Biochemist: The target is a PRD domain-containing protein from Thermoanaerobacteraceae: MHAALENAGLSNTLKNTRLVSQLVATIENHIGKHIDRDSIDYLRLVTHLRFAIDRLEKNAPVSNELLASIKKKFKRAYNIAIQVSKVIENTLEKQVPEEEIGYIAIHIQRLINTI

The starting design is a 69-residue minibinder: MNQELLSKLWSLYEKIDLEIYEKFPGKKAKELFEALVSIVQIGANGDKEELEKAIEILEKILKILKEIQ

A model of the two together, with the target as the first chain:
């Protein structure tokens, strides 16, 4: 039991590391610039993506009271977040709720705002 | 499974991250974010007692952050 769970945990960690790398590349392609790996915004993006993936795998979604405002005010970032979420959905074979898409969009908007 | 508590943990994470981002300059924000992540990981990977303690700590942190201008 414990060994099987530990092996499944290692396999998920490797799969999620590859997925996060793909998501970052997807975001870089859509915003048209390289994200500085030493920046706080990069650290937040990668950390959020890993936490979002873990939440999706455990069916523990987060609430998002700002969702309507995000969709209206940050349209470009939200559209990019939709594309990012499709990569997640295809890899995990799980639906990404709009609440998560909204938080991904906030992180993308932070990157867009960095000049 | 402690799904209700985990949902609360993740909600606190997102709220605290937003407060840090809005109120602190880059280097301090990074330090505070890293501390936040450490607490969240302990709760998310821990047993029920560790999860409850992480939530308690994060609630106190959020209260403090909301009082800062």
């Amino acid at each position: 039991m414990h060994a099987a769970l530990e092996n499944a945990g290692l396999s998920n960690t490797l799969k999620n590391t590859r997925l996060v790398s793909q998501l970052v590349a997807t975001i870089e392609n859509h915003i048209g610039k390289h994200i500085d790996r030493d920046s706080i915004d990069y650290l937040r993006l990668v950390t959020h993506l890993r936490f979002a993936i873990d939440r999706l795998e455990k069916n523990a979604p987060v609430s998002n009271e700002l969702l309507a405002s995000i969709k209206k005010k940050f349209k470009r970032a939200y559209n990019i977040a939709i594309q990012v979420s499709k990569v997640i959905e295809n890899t995990l074979e799980k639906q990404v709720p709009e609440e998560e898409i909204g938080y991904i969009a906030i992180h993308i908007q932070r990157l867009i705002n960095t000049i | 499974m402690n799904q209700e508590l985990l949902s609360k943990l993740w909600s606190l994470y997102e709220k605290i991250d937003l407060e840090i981002y809005e109120k602190f300059p880059g280097k301090k924000a990074k330090e505070l974010f890293e501390a936040l992540v450490s607490i969240v990981q302990i709760g998310a990977n821990g047993d029920k007692e560790e999860l409850e303690k992480a939530i308690e700590i994060l609630e106190k942190i959020l209260k403090i952050l909301k009082e800062i201008q």

Where do they meet?

Structural biologist: The structures and binding effects here are all computed, not measured. Two binder helices lie against a mostly helical site. The binder's Trp10 and Tyr13 in helix 1, and Val37, Val40 and Gln41 in helix 2, gather around target Phe51. Nearby, binder Glu14 and Asp17 face a polar patch containing target Arg44, His48 and Arg110.

Biochemist: What does changing the binder's serine 7 to alanine do?

Structural biologist: Predicted binding is essentially unchanged. Either side chain on helix 1 only grazes target Pro61, so the hydroxyl seems to contribute little here. The starting design remains the current lead.

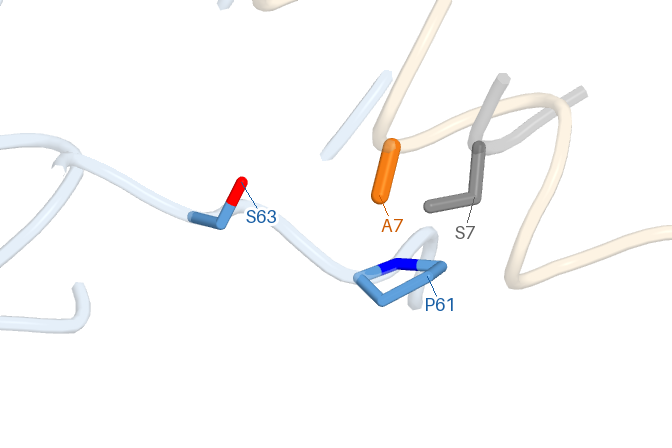
Serine 7 to alanine, with the old side chain gray, the new one orange, and target Pro61 and Ser63 blue. Dashes in these pictures mark polar contacts in a single prediction; the text goes by what most predictions agree on, which may be fewer bonds.

Biochemist: How about lysine 30 to arginine with phenylalanine 33 to alanine?

Structural biologist: That candidate comes out behind in the prediction. On helix 2, Lys30 rests against target Ile40 and Leu43, while Phe33 covers target Leu43, Arg44 and Thr47. The altered binder cannot be placed reliably. Losing the large ring is a plausible cause, but the two replacements are not separated.

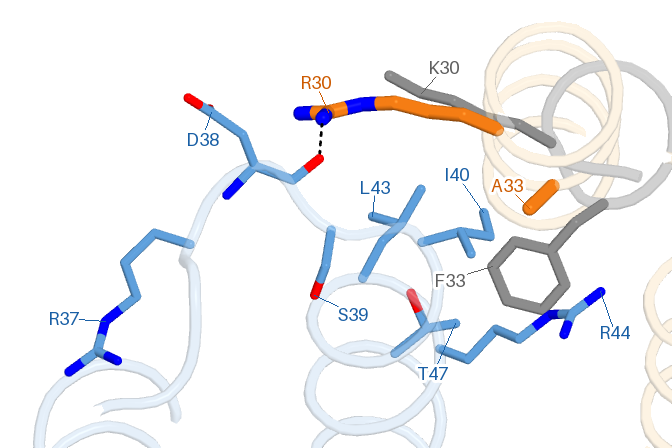
Lysine 30 to arginine and phenylalanine 33 to alanine, with target Ile40, Leu43, Arg44 and Thr47.

Biochemist: And tryptophan 10 to isoleucine with tyrosine 13 to arginine?

Structural biologist: The pair is expected to reduce affinity. Both original rings lie against target Phe51, and Trp10 also meets target Arg55. The new contacts are uncertain, but the pair removes aromatic surface and adds positive charge near an arginine, and either could hurt.

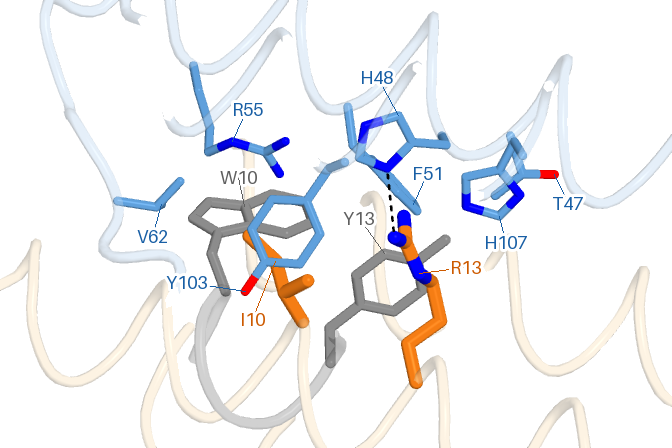
Tryptophan 10 to isoleucine and tyrosine 13 to arginine, with target Phe51 and Arg55.

Biochemist: What about tyrosine 21 to phenylalanine?

Structural biologist: It is predicted to be helpful, and this candidate becomes the current lead. The helix 1 ring keeps its contact with target Arg44 and trades target Arg110 for Ile40. Without its hydroxyl, it probably suits that nonpolar neighbour better.

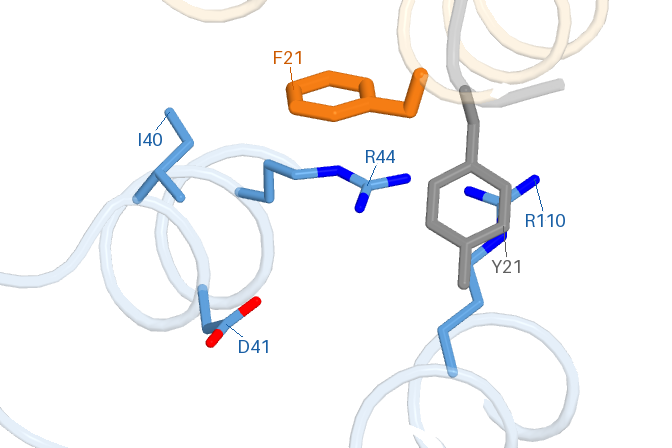
Tyrosine 21 to phenylalanine, with target Ile40, Arg44 and Arg110.

Biochemist: Glutamate 14 to valine together with aspartate 17 to serine?

Structural biologist: Predicted binding is greatly reduced. Glu14 hydrogen-bonds to target His48 and touches Tyr103, while Asp17 forms salt bridges with target Arg44 and Arg110. No trustworthy arrangement emerges for the candidate. Removing both acids presumably leaves this basic patch without partners.

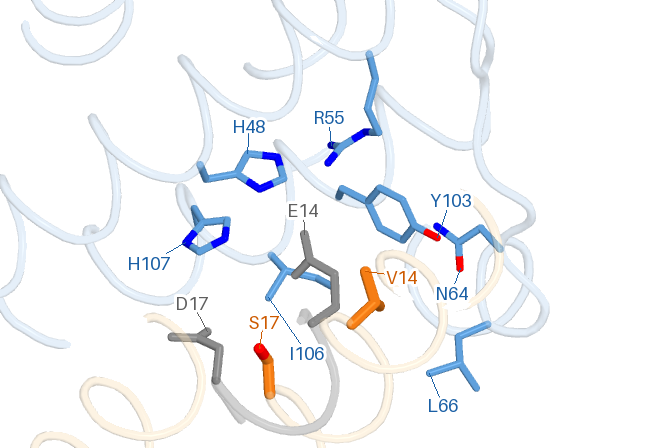
Glutamate 14 to valine and aspartate 17 to serine, with target His48, Arg55 and Tyr103.

Biochemist: What happens with lysine 30 to glutamine and valine 40 to leucine?

Structural biologist: Together they are predicted to be very harmful. Binder Lys30 meets target Ile40 and Leu43, and binder Val40 meets target Phe51. Where the new side chains sit is unclear. Leucine might crowd Phe51, or glutamine might pack less well than lysine's long stem.

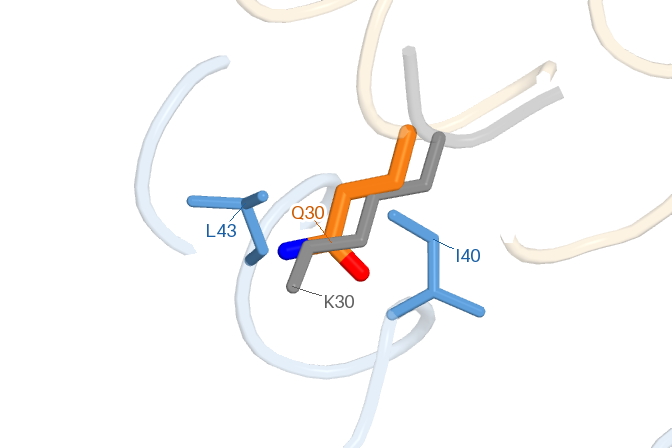
Lysine 30 to glutamine, with target Ile40 and Leu43.

Biochemist: And phenylalanine 33 to leucine alone?

Structural biologist: This is expected to reduce affinity. Phe33 spans target Leu43, Arg44 and Thr47, whereas the leucine version has no dependable placement. Leucine is also hydrophobic, so I infer that the ring's size or flat shape matters.

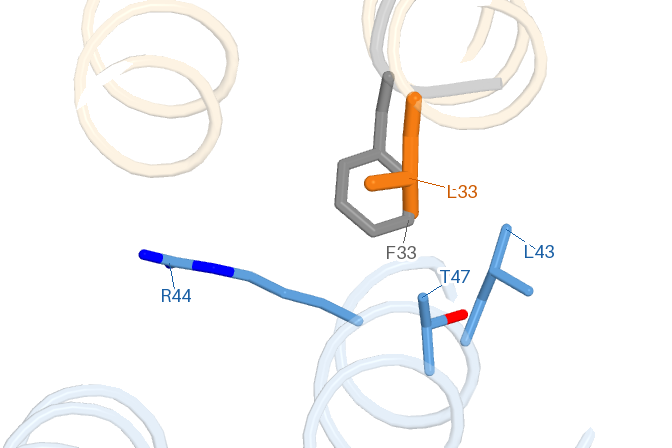
Phenylalanine 33 to leucine, with target Leu43, Arg44 and Thr47.

Biochemist: How does glutamine 3 to glutamate fare with glutamate 34 to isoleucine?

Structural biologist: The candidate comes out ahead in the prediction, so both replacements join the current lead. Position 3 on helix 1 touches target Pro61 before and after, and position 34 on helix 2 only brushes target Leu43 either way. These contacts don't explain the gain, and neither replacement can take the credit alone.

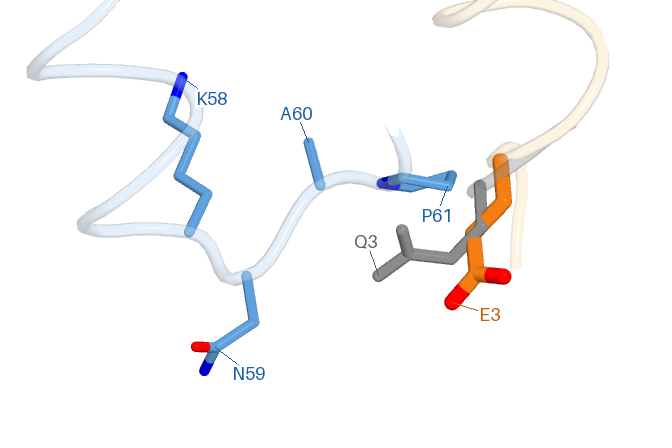
Glutamine 3 to glutamate, with target Lys58, Asn59 and Pro61.

Biochemist: What about glutamate 14 to threonine?

Structural biologist: Predicted binding is reduced. In the current lead, Glu14 lies against target Tyr103 and hydrogen-bonds to target His107. Threonine keeps the packing but loses the bond, probably because it is too short to reach.

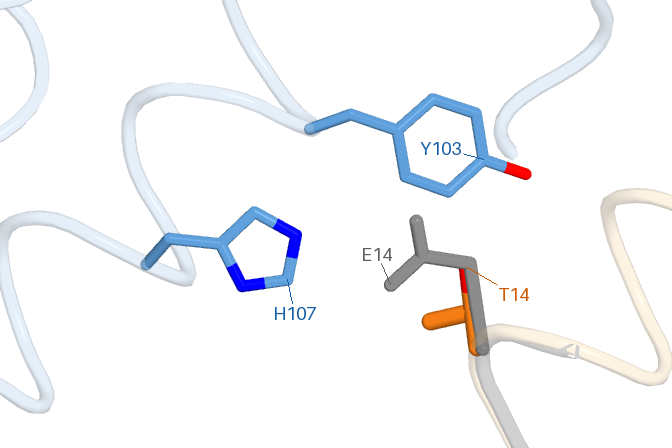
Glutamate 14 to threonine, with target Tyr103 and His107.

Biochemist: Phenylalanine 21 to tryptophan?

Structural biologist: That replacement is predicted to be harmful. Tryptophan contacts target Arg44 and Arg110, as tyrosine does, and gives up target Ile40. The pattern suggests that the smaller, wholly nonpolar ring fits best beside the isoleucine.

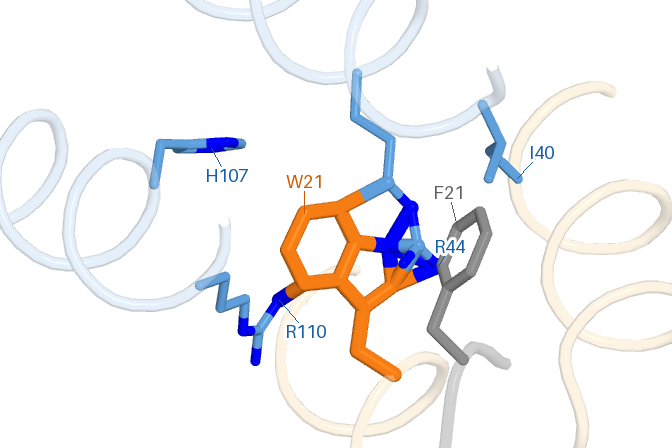
Phenylalanine 21 to tryptophan, with target Ile40, Arg44 and Arg110.

Biochemist: And tryptophan 10 to tyrosine?

Structural biologist: Predicted binding is greatly improved, making this the current lead. Tyrosine retains the packing against target Phe51 and Arg55 and adds contact with target Asp54, including a hydrogen bond. Elsewhere, binder Leu6 now meets target Lys58, and binder Ser7 touches target Ala60 and hydrogen-bonds to the backbone of Pro61. Binder Glu3 loses target Pro61, and binder Glu14 loses its bond to target His107. The gain may reflect both the new polar partner and a resettling of helix 1.

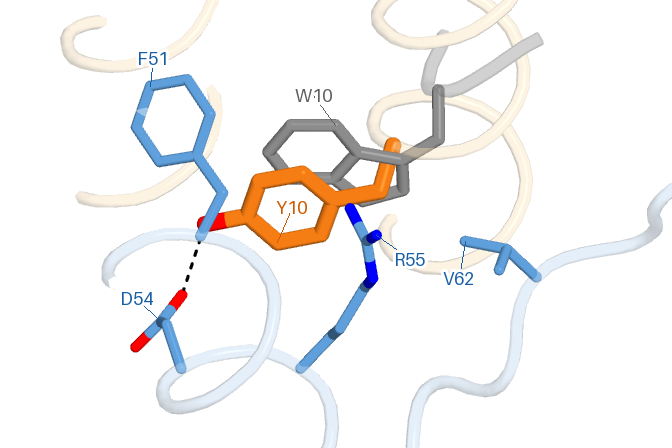
Tryptophan 10 to tyrosine, with target Phe51, Asp54 and Arg55.

Biochemist: What does leucine 18 to methionine do?

Structural biologist: It is predicted to be harmless, with no real gain, so leucine stays. On helix 1, Leu18 skims target Leu66 and Arg110, while methionine settles against target Leu66 and Tyr103. The cost of ordering a flexible side chain may offset the closer contact.

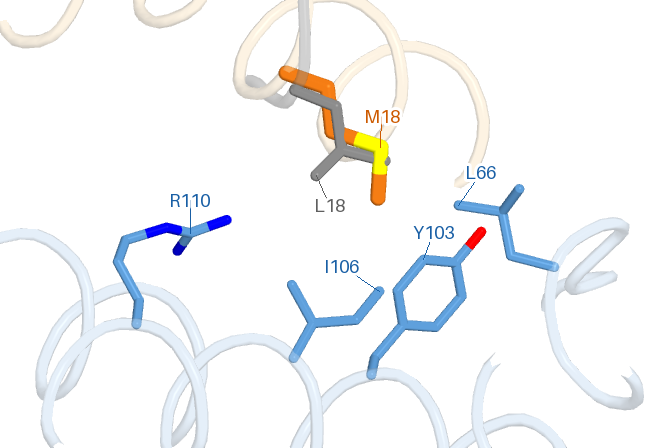
Leucine 18 to methionine, with target Leu66, Tyr103 and Arg110.

Biochemist: Tyrosine 13 to asparagine?

Structural biologist: It comes out far behind in the prediction. Asparagine still touches target Phe51, and binder Asp17 even gains contact with target His48. A small polar amide is probably a poor substitute for a broad ring against phenylalanine.

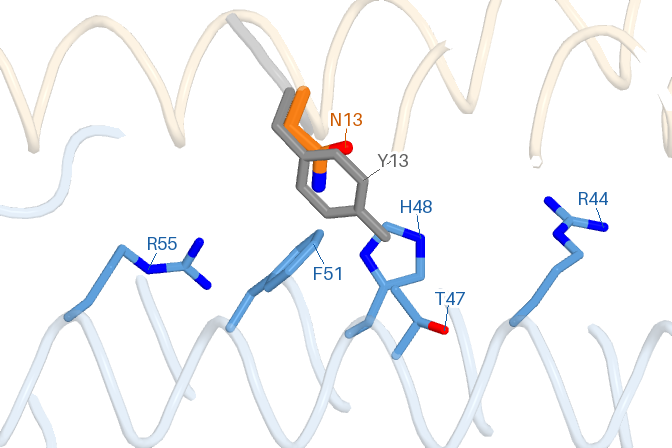
Tyrosine 13 to asparagine, with target His48 and Phe51.

Biochemist: How about tyrosine 10 to methionine?

Structural biologist: This is expected to reduce affinity sharply. Tyr10 contacts target Phe51, Asp54 and Arg55, but the methionine complex is too uncertain to read. Methionine has neither the ring nor the hydroxyl for bonding to Asp54, and both losses may count.

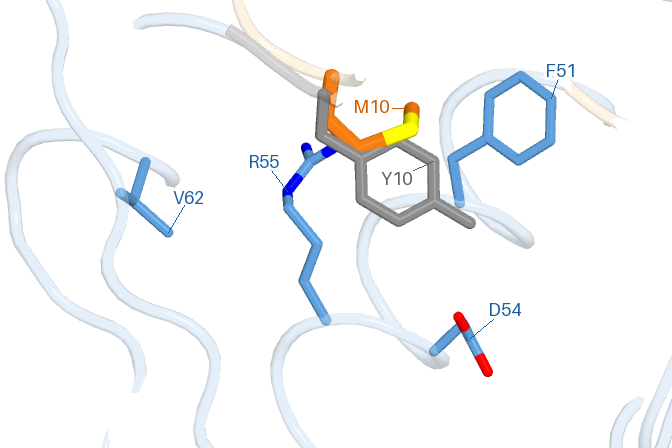
Tyrosine 10 to methionine, with target Phe51, Asp54 and Arg55.

Biochemist: And leucine 6 to lysine with glutamine 41 to asparagine?

Structural biologist: Predicted binding is much reduced. On helix 1, Leu6 lies against target Lys58 and Ala60. Lysine loses Ala60 and brings its positive charge close to Lys58. Binder Asn41 still reaches target Phe51, but binder Val37 no longer does. Repulsion, looser packing or both could be responsible.

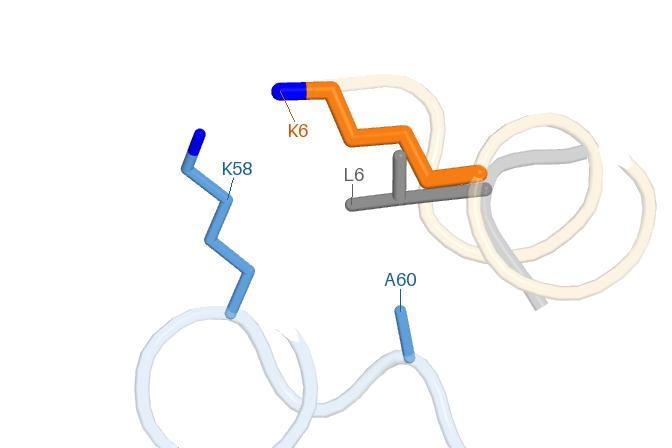
Leucine 6 to lysine, with target Lys58 and Ala60.

Biochemist: What about leucine 6 to valine with serine 11 to asparagine?

Structural biologist: The pair is expected to enhance affinity, and both are kept. Valine preserves the contacts with target Lys58 and Ala60. Further along helix 1, Ser11 scarcely reaches target Val62 and Ser63, whereas asparagine rests on Val62 and hydrogen-bonds to both the backbone and side chain of Ser63. Those bonds are a plausible explanation, though valine may contribute too.

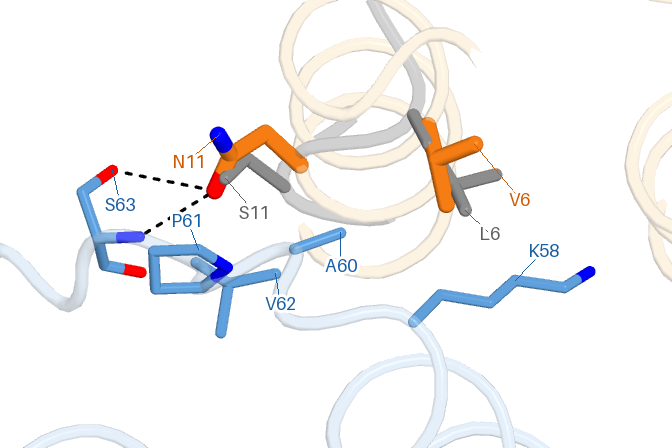
Serine 11 to asparagine and leucine 6 to valine, with target Lys58, Ala60, Val62 and Ser63.

Biochemist: Where does that leave the design?

Structural biologist: That candidate is the best overall, far ahead of the start in the prediction: MNEELVSKLYNLYEKIDLEIFEKFPGKKAKELFIALVSIVQIGANGDKEELEKAIEILEKILKILKEIQ

It carries glutamine 3 to glutamate, leucine 6 to valine, tryptophan 10 to tyrosine, serine 11 to asparagine, tyrosine 21 to phenylalanine and glutamate 34 to isoleucine. Its interface is modelled with confidence.

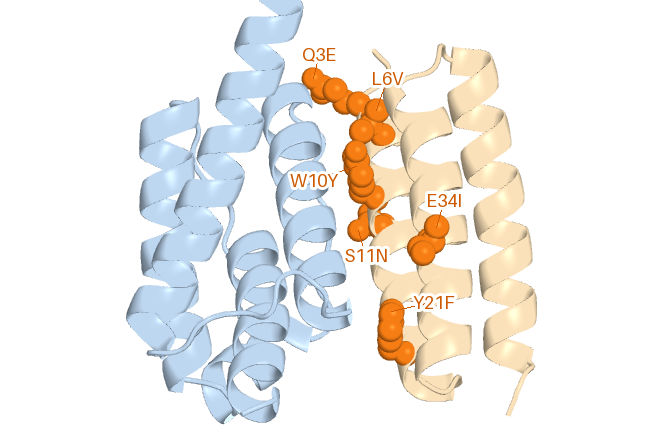
The final complex, with the target pale blue, the binder pale orange, and side chains that differ from the start as orange spheres.

Biochemist: So what does this target want from a binder?

Structural biologist: The predictions favor aromatic packing with well-matched polar groups around it. Target Phe51 is best served by the binder's Tyr10 and Tyr13, alongside Val37, Val40 and Gln41, with Tyr10 also bonding to target Asp54. Phenylalanines at binder positions 21 and 33 suit the target surface formed by Ile40, Leu43, Arg44 and Thr47.

They also favor keeping the binder's acids: in the final model, Glu14 pairs with target His48 and Arg55, and Asp17 with target Arg44. Along the target's stretch from Lys58 to Ser63, the preferred binder combination is a compact nonpolar residue at 6 and a hydrogen-bonding amide at 11.

The predictions argue against removing the rings at binder positions 10, 13 or 33, putting a larger or more polar ring at 21, or swapping Glu14 for a short neutral residue. Positive charge at 6 and extra bulk at 40 also look risky, although that evidence comes only from paired replacements.